Designing an antibody against a Paenibacillus phosphopantetheine-binding protein

The target is a phosphopantetheine-binding protein from Paenibacillus, possibly a single domain of it: MAVGVELEDLVQIVTSVLKTEEMPIDELHEDTDLRNYNLSSITAVELIVAVEERYDIIVPEDDLMIENVNTIHKLRQLISKYMTD

The starting antibody Fv, with its heavy chain (HC) and light chain (LC) each numbered sequentially: VH: EVQLVESGGGLVQPGGSLRLSCAASGFTFSDYRMHWVRQAPGKGLEWVASIFPGAGRTSYADSVKGRFTISADTSKNTAYLQMNSLRAEDTAVYYCARLRRQSGSYWGQGTLVTVSS VL: DIQMTQSPSSLSASVGDRVTITCRASQSIRFYLAWYQQKPGKAPKLLIYSASTLESGVPSRFSGSRSGTDFTLTISSLQPEDFATYYCQQLYSNLYTFGQGTKVEIK

Backbone model:
């Protein structure tokens, strides 16, 4: 598990970017399909940019795709791939 | 609401030192990169330094490397700019800013630093 | 280091004019570009982030676009309150470089 990539932090980022603050937090778990909660090709890029800022990483253009972030699990995998200690 | 309040500006002689402070509120301080941006009288904006407080990662413009040190105290929600070996060309209004790739970049009011003999 | 070359350095325009300001990055910055407006004695104000997305509360006459490393700010019909200096900034690299600024003056 990557250092400092907590579920609570990722849920906060997702709900802020996708504008889903009205949804109960406990409905957002690792495998929730975010496409059901305002994730689109446009908001996927916004989500990746938010993650880049939060975790101080750069995600290559080849990975700026909705299929890489349509669950919190995948989002964590993307972060871990580019995070350095 | 996000607020950034700079302090510590003033008149200093060349070769002198000054420490600027930026008190932040209205957001989780450790999660956002903080910046110092300066503007000499009648001139454009010049990025000076940044810090990501959560990881302590810093970067500096070439014009200030070795003379300026950015730091952050997450317990006080405050960023600092230690300016040493000041030169006349460092005379500027110094802005503290939370700059983002997305919505929600915010700037302080600025604090004037005058370096004059 | 990424240089941001902004043009023109100044321009004179009348109310109602279409104004175009350009910013060129010396290398790819993807869409990590912001546009700011600054009036005398004030801090800069964010207009556009991510090259083309309008900040909340900014009038729709402002728009931004990208073609490769060339970025454009357009004011479709200049208003009296739009006379200001405009800056672009790249937020791709950790050096966060600004363009030199474009002063928009009344003709």
């Amino acid at each position: 598990m990557a250092v400092g990539v907590e579920l609570e932090d990722l849920v906060q980022i997702v709900t802020s970017v996708l504008k889903t603050e009205e949804m109960p937090i406990d409905e957002l778990h690792e495998d929730t399909d975010l496409r059901n909660y305002n994730l689109s090709s446009i908001t996927a890029v916004e989500l990746i940019v938010a993650v880049e800022e939060r975790y101080d990483i750069i995600v290559p253009e080849d990975d700026l795709m909705i299929e890489n972030v349509n669950t919190i699990h995948k989002l964590r995998q993307l972060i871990s791939k580019y995070m350095t200690d | 609401e996000v607020q950034l309040v700079e302090s510590g500006g003033g008149l200093v002689q060349p070769g002198g030192s000054l420490r600027l402070s930026c008190a932040a509120s209205g957001f989780t301080f450790s999660d956002y990169r903080m910046h110092w941006v300066r503007q000499a009288p009648g001139k454009g904006l010049e990025w000076v330094a940044s810090i990501f407080p959560g990881a302590g990662r810093t970067s500096y413009a070439d014009s200030v490397k070795g003379r300026f040190t950015i730091s952050a105290d997450t317990s006080k929600n405050t960023a600092y700019l230690q300016m040493n070996s000041l030169r006349a060309e460092d005379t500027a209004v110094y802005y503290c800013a939370r700059l983002r790739r997305q919505s929600g970049s915010y700037w302080g009011q600025g604090t004037l630093v005058t370096v004059s003999s | 280091d990424i240089q941001m070359t902004q043009s023109p350095s100044s321009l004179s325009a009348s109310v109602g004019d279409r104004v175009t300001i350009t910013c060129r990055a010396s290398q790819s910055i993807r869409f990590y570009l912001a546009w700011y407006q600054q009036k005398p004695g004030k801090a800069p104000k964010l207009l556009i982030y991510s090259a083309s997305t309008l900040e909340s509360g900014v009038p729709s006459r402002f728009s931004g676009s990208r073609s490769g490393t060339d970025f454009t700010l357009t004011i479709s019909s200049l208003q009296p309150e739009d006379f200001a200096t405009y800056y672009c900034q790249q937020l791709y690299s950790n050096l966060y470089t600004f363009g030199q600024g474009t002063k928009v003056e009344i003709k």

All structures and binding effects here come from computation rather than measurement.

What does changing HC Arg101 to Tyr and LC Tyr32 to Asp do to affinity? It lowers predicted affinity. HC Arg101, in CDR-H3, forms a salt bridge with the target's Glu52 and a backbone hydrogen bond to its Glu53, while LC Tyr32, in CDR-L1, hydrogen-bonds to the same Glu52. Both lean on the target's Val49. The variant cannot be placed reliably, but trading a positive charge for a negative one near these glutamates is a plausible cause. The starting sequence remains the working design.

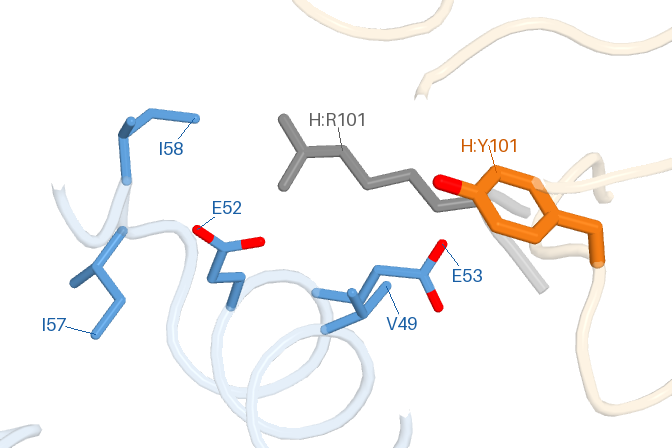
HC Arg101 to Tyr, overlaid on the earlier pose near the target's Glu52 and Glu53, with the old side chain gray, the new one orange and target residues blue. Only one of the repeated predictions is pictured each time, with dashes for its possible hydrogen bonds; the description keeps to bonds found in a majority of the models.

Would the HC Phe52 to Glu variant bind less well than the working design? Yes, the prediction is weaker binding. This CDR-H2 ring rests against the target's Arg54 and Asp56. The new arrangement is uncertain, but glutamate gives up a broad, flat surface and may repel that aspartate.

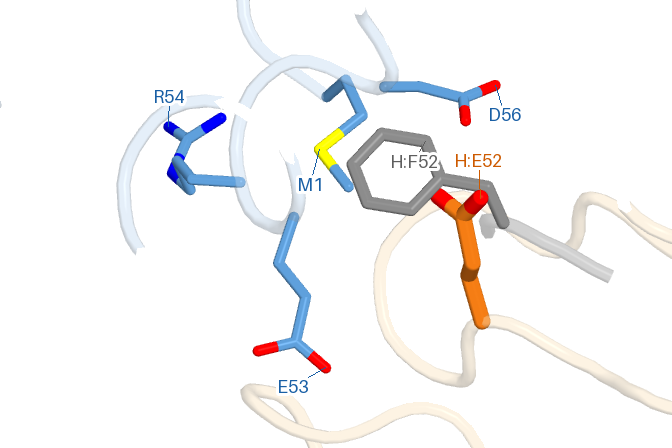
HC Phe52 to Glu, with the target's Glu53, Arg54 and Asp56.

Is LC Tyr92 to Trp tolerated without loss of affinity? No, computed affinity falls. This CDR-L3 tyrosine only grazes the target's Ile58, and no dependable placement emerges for tryptophan. So light a contact does little to explain the loss.

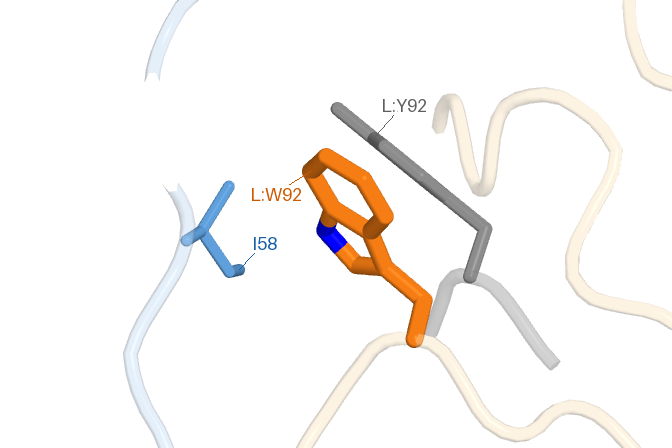
LC Tyr92 to Trp, beside the target's Ile58.

Should LC Tyr92 to Ser bind worse than the working design? Yes, it is expected to bind worse, and its position on the target is unresolved. With larger and smaller side chains both losing, tyrosine may suit the space beside the target's Ile58 or help shape its own loop.

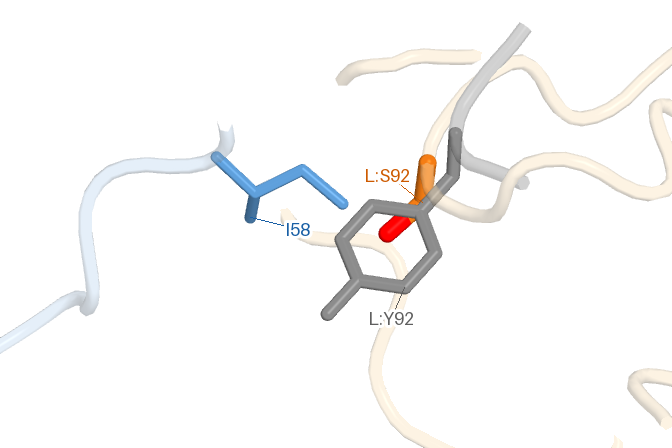
LC Tyr92 to Ser, beside the target's Ile58.

HC Phe52 to Asp with LC Tyr32 to Trp: good idea or bad idea for binding? A bad idea, by prediction, as binding drops. The variant's contacts are unclear. Aspartate may repel the target's Asp56, and tryptophan lacks the hydroxyl that tyrosine offers the target's Glu52. Either substitution could be responsible.

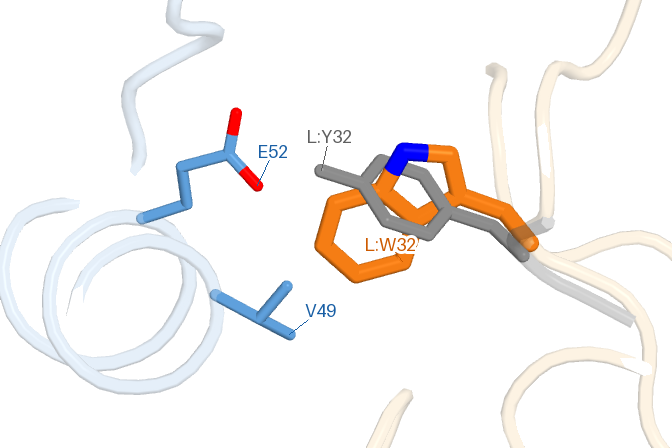
LC Tyr32 to Trp, overlaid on the earlier pose with the target's Val49 and Glu52.

If we change LC Phe31 to Arg, do we lose affinity? Yes, modelled affinity falls. This CDR-L1 phenylalanine covers the target's Val45 and Val49, a greasy patch on a helix. Arginine yields no trustworthy structure, but its charge is probably a poor match for the valines, however acidic the target is elsewhere.

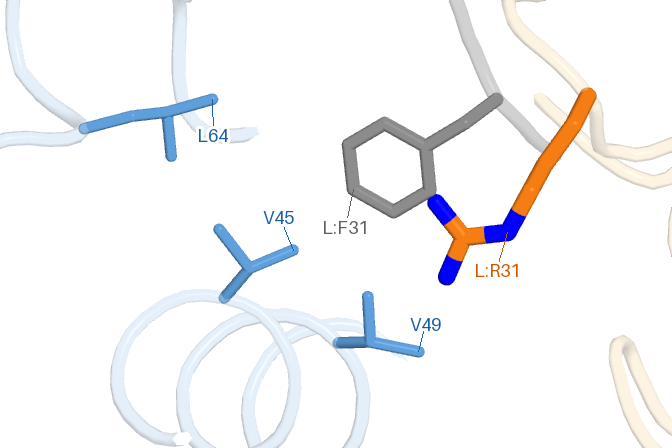
LC Phe31 to Arg, with the target's Val45, Val49 and Leu64.

How does HC Arg101 to His affect affinity? It lowers it in the prediction. Arginine lies along the target's Val49 and Glu53 and pairs its charged tip with Glu52. Histidine is shorter and mostly neutral, so it probably cannot do both jobs, though the variant's geometry is uncertain.

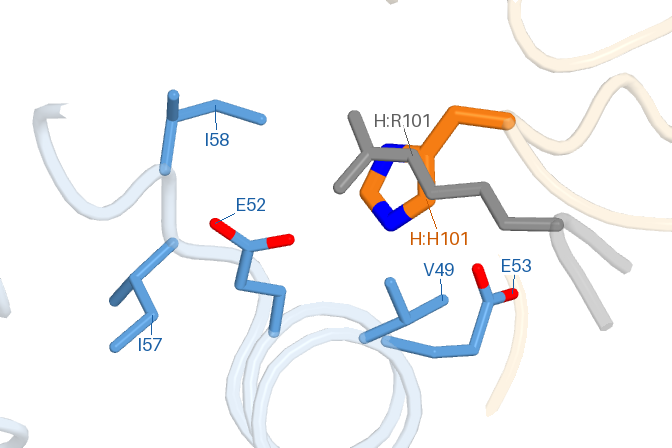
HC Arg101 to His, with the target's Val49, Glu52 and Glu53.

Would HC Arg57 to Gln with LC Tyr92 to His bind less well than the working design? Yes, predicted binding is weaker, with no clear docking position. Neutral glutamine cannot reproduce the salt bridge from this CDR-H2 arginine to Asp56, in a target loop. Histidine also replaces the tyrosine near the target's Ile58, so the two effects cannot be separated.

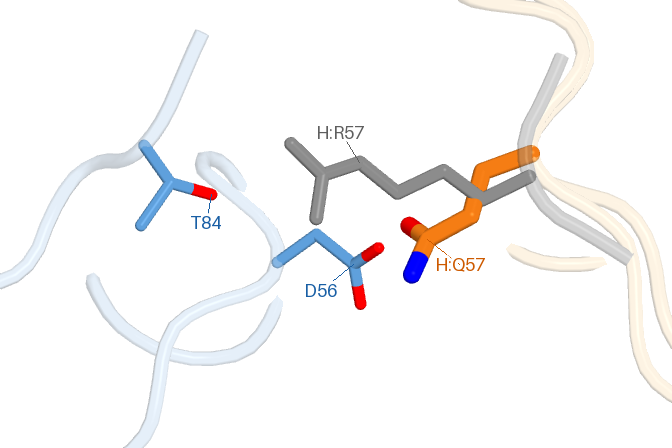
HC Arg57 to Gln, overlaid on the earlier pose with the target's Asp56 and Thr84.

Can the binder take HC Asp31 to Trp and HC Phe52 to Tyr without losing affinity? Yes, and predicted affinity improves greatly. HC Asp31, in CDR-H1, has a salt bridge with the target's Arg54. Tryptophan gives that up but stays against the arginine and spreads onto the target's helical Asp9, Gln12 and Ile13. HC Tyr52 keeps the old ring's contacts with the target's Arg54 and Asp56, adds Tyr55, and hydrogen-bonds to both the side chain and backbone of Arg54. The unchanged HC Arg57 also gains a hydrogen bond to the target's Thr84.

Wider coverage and new hydrogen bonds probably outweigh the lost charge pair, although neither substitution can claim the gain alone. Both are carried into the working design.

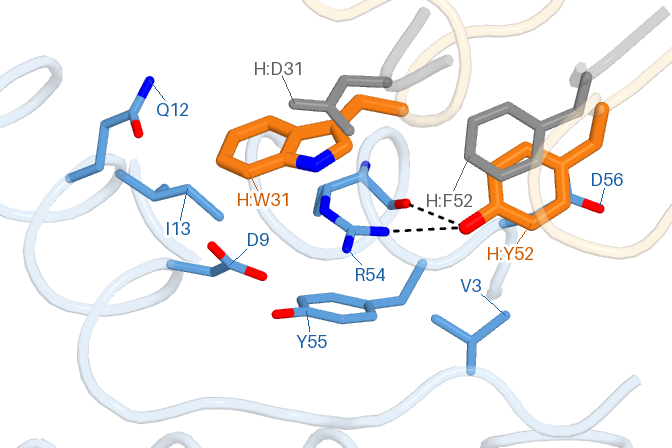
HC Asp31 to Trp and HC Phe52 to Tyr, with the target's Asp9, Gln12, Ile13, Arg54, Tyr55 and Asp56.

Should HC Ala55 to Trp bind worse than this new working design? Yes, it is expected to bind much worse. The CDR-H2 alanine just brushes the target's Val3, whereas tryptophan sits against Val3, Tyr55 and Met83 and hydrogen-bonds to the backbone of the target's Arg54. Those added contacts do not explain the drop. The bulky ring might strain the loop.

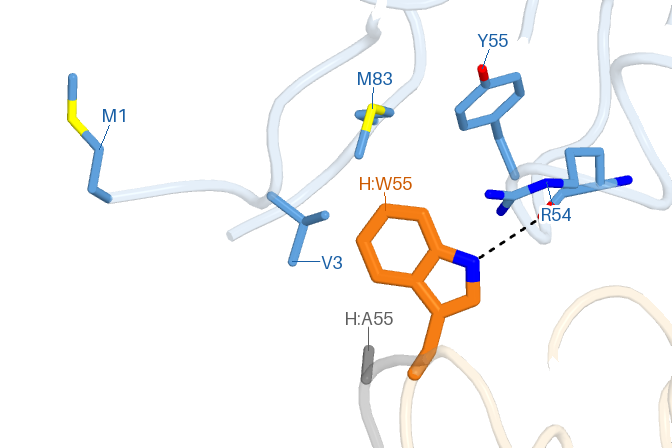
HC Ala55 to Trp, with the target's Val3, Arg54, Tyr55 and Met83.

Is HC Arg33 to Tyr with LC Arg30 to Lys good or bad for binding? Bad, with a steep computed drop. HC Arg33, in CDR-H1, forms a salt bridge with the target's Asp56. LC Arg30, in CDR-L1, pairs with the target's Glu52, hydrogen-bonds to its Val59 backbone and touches its Glu61. The variant has no reliable placement. Tyrosine removes a charge, and lysine may be unable to span the same partners as arginine's forked tip.

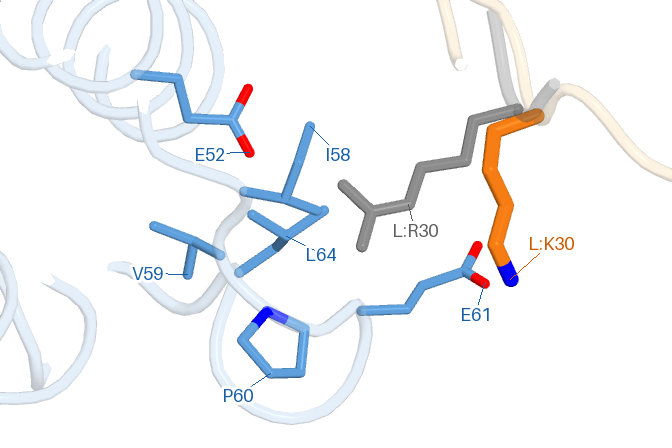
LC Arg30 to Lys, overlaid on the earlier pose with the target's Glu52, Val59 and Glu61.

If we change LC Arg30 to Trp, does affinity suffer? Yes, predicted affinity falls. Tryptophan hydrogen-bonds to the target's Glu61 and nestles against it and Leu64, but the links to the target's Glu52 and Val59 disappear. The new surface contact apparently does not repay that loss.

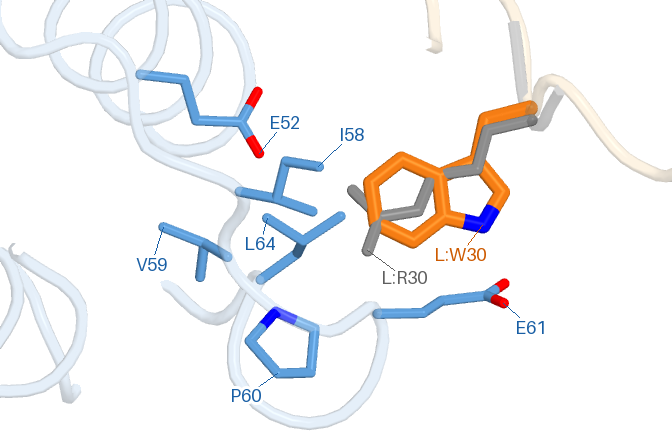
LC Arg30 to Trp, with the target's Glu52, Val59, Glu61 and Leu64.

What does LC Phe31 to Trp do to affinity? It raises modelled affinity. Phenylalanine touches the target's Val45 and Val49, while tryptophan keeps only Val45, so the contacts alone do not account for the gain. Since arginine loses here, the patch seems to prefer an uncharged aromatic ring. LC Trp31 joins the working design.

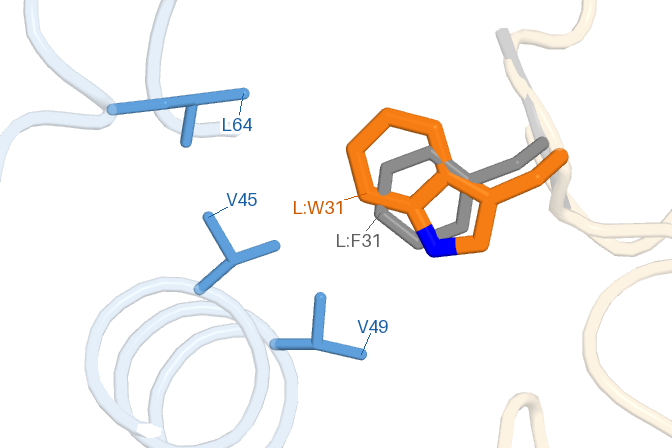
LC Phe31 to Trp, with the target's Val45, Val49 and Leu64.

Would HC Gly54 to Leu with HC Arg101 to Asn bind less well than the working design? Yes, far less well in the prediction, and its orientation is uncertain. Leucine adds bulk where a CDR-H2 glycine skims the target's Val3. Asparagine lacks the length and charge for the salt bridge with the target's Glu52. That fits the other losses at HC position 101, though leucine may contribute too.

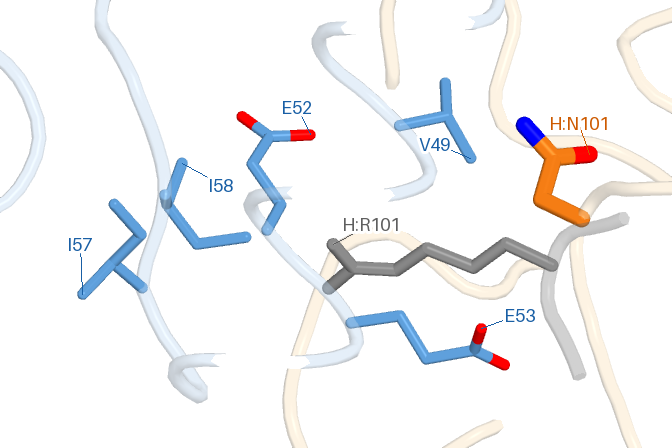
HC Arg101 to Asn, with the target's Val49, Glu52 and Glu53.

Are HC Arg57 to Lys and HC Arg100 to Tyr tolerated together? No, much of the computed affinity is lost. HC Arg57 links the target's Asp56 and Thr84, while HC Arg100, in CDR-H3, forms a salt bridge with its Glu53. The new contacts cannot be established, but tyrosine cannot keep that charge pair, and lysine may not reach both of its predecessor's partners.

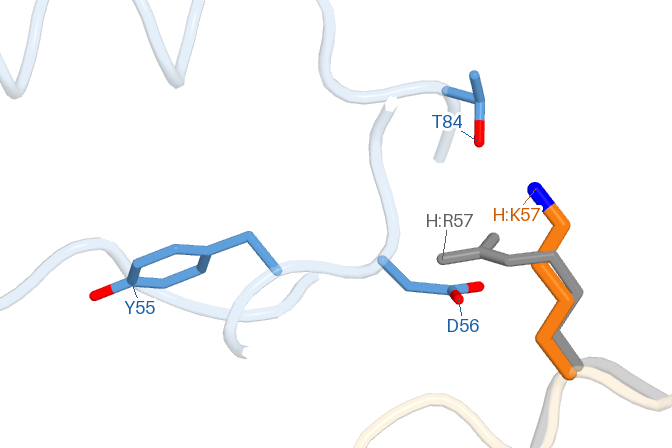
HC Arg57 to Lys, overlaid on the earlier pose with the target's Asp56 and Thr84.

Should HC Leu99 to Ala with LC Tyr32 to Trp bind worse than the working design? Yes, it is expected to bind far worse, and it finds no convincing fit. The leucine has only slight contact with the target's Glu53 but may support CDR-H3. Tryptophan could disturb the tyrosine's hydrogen bond to the target's Glu52, although this substitution is never tested alone.

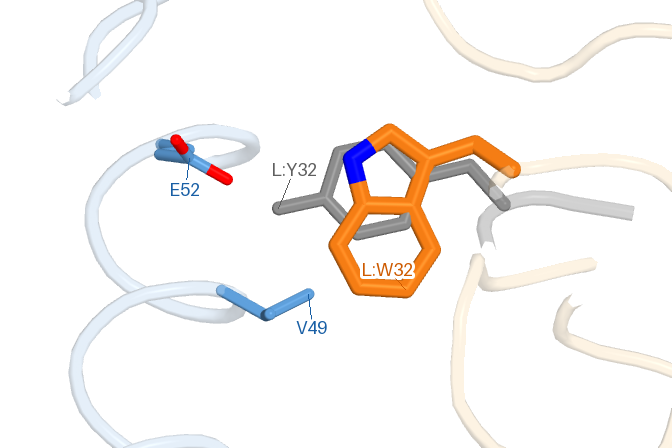
LC Tyr32 to Trp, with the target's Val49 and Glu52.

HC Tyr52 to Glu with HC Leu99 to Arg: good idea or bad? A bad one, as predicted binding falls sharply. Glutamate removes the ring that engages the target's Arg54, Tyr55 and Asp56, echoing the earlier losses with acids here. Arginine might seem suited to the target's nearby Glu53, but without a dependable structure or a separate test its effect is unknown.

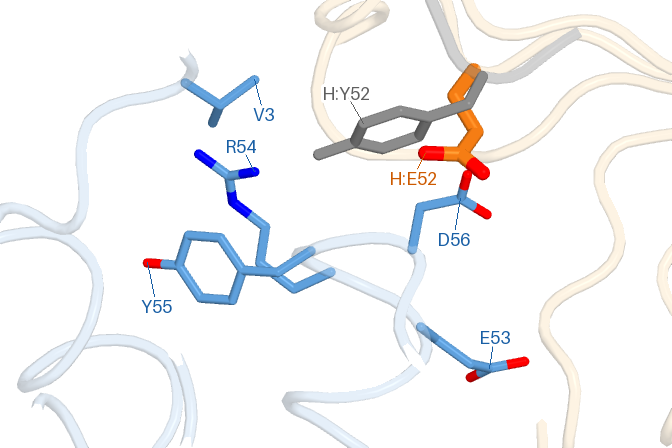
HC Tyr52 to Glu, overlaid on the earlier pose with the target's Arg54, Tyr55 and Asp56.

The best design overall carries HC Asp31 to Trp, HC Phe52 to Tyr and LC Phe31 to Trp. It has a confidently modelled interface and is predicted to bind far better than the start.

Its sequence is: VH: EVQLVESGGGLVQPGGSLRLSCAASGFTFSWYRMHWVRQAPGKGLEWVASIYPGAGRTSYADSVKGRFTISADTSKNTAYLQMNSLRAEDTAVYYCARLRRQSGSYWGQGTLVTVSS VL: DIQMTQSPSSLSASVGDRVTITCRASQSIRWYLAWYQQKPGKAPKLLIYSASTLESGVPSRFSGSRSGTDFTLTISSLQPEDFATYYCQQLYSNLYTFGQGTKVEIK

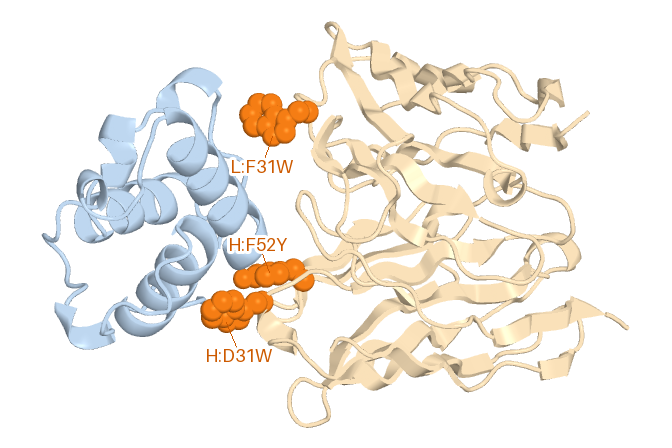
The whole final complex, with the target pale blue, the binder pale orange and the side chains that differ from the start as orange spheres.

For this target, the predictions favor arginines facing the acidic residues: HC Arg33 and HC Arg57 at Asp56, HC Arg100 at Glu53, and HC Arg101 and LC Arg30 at Glu52. The case is clearest for those last two arginines, each of which is also replaced on its own. LC Tyr32 adds a hydrogen bond to the target's Glu52, and the untested HC Gln102 adds one to its Glu46 backbone.

Around these charge pairs, the predictions favor aromatic rings: HC Trp31 over the target's Ile13 and Arg54, HC Tyr52 hydrogen-bonding to that arginine, LC Trp31 on the target's Val45, and LC Tyr92 beside its Ile58. They argue against an acid at HC position 52, arginine on the valine patch, bulk at HC position 55, and giving up the interface arginines, even where a replacement offers new contacts.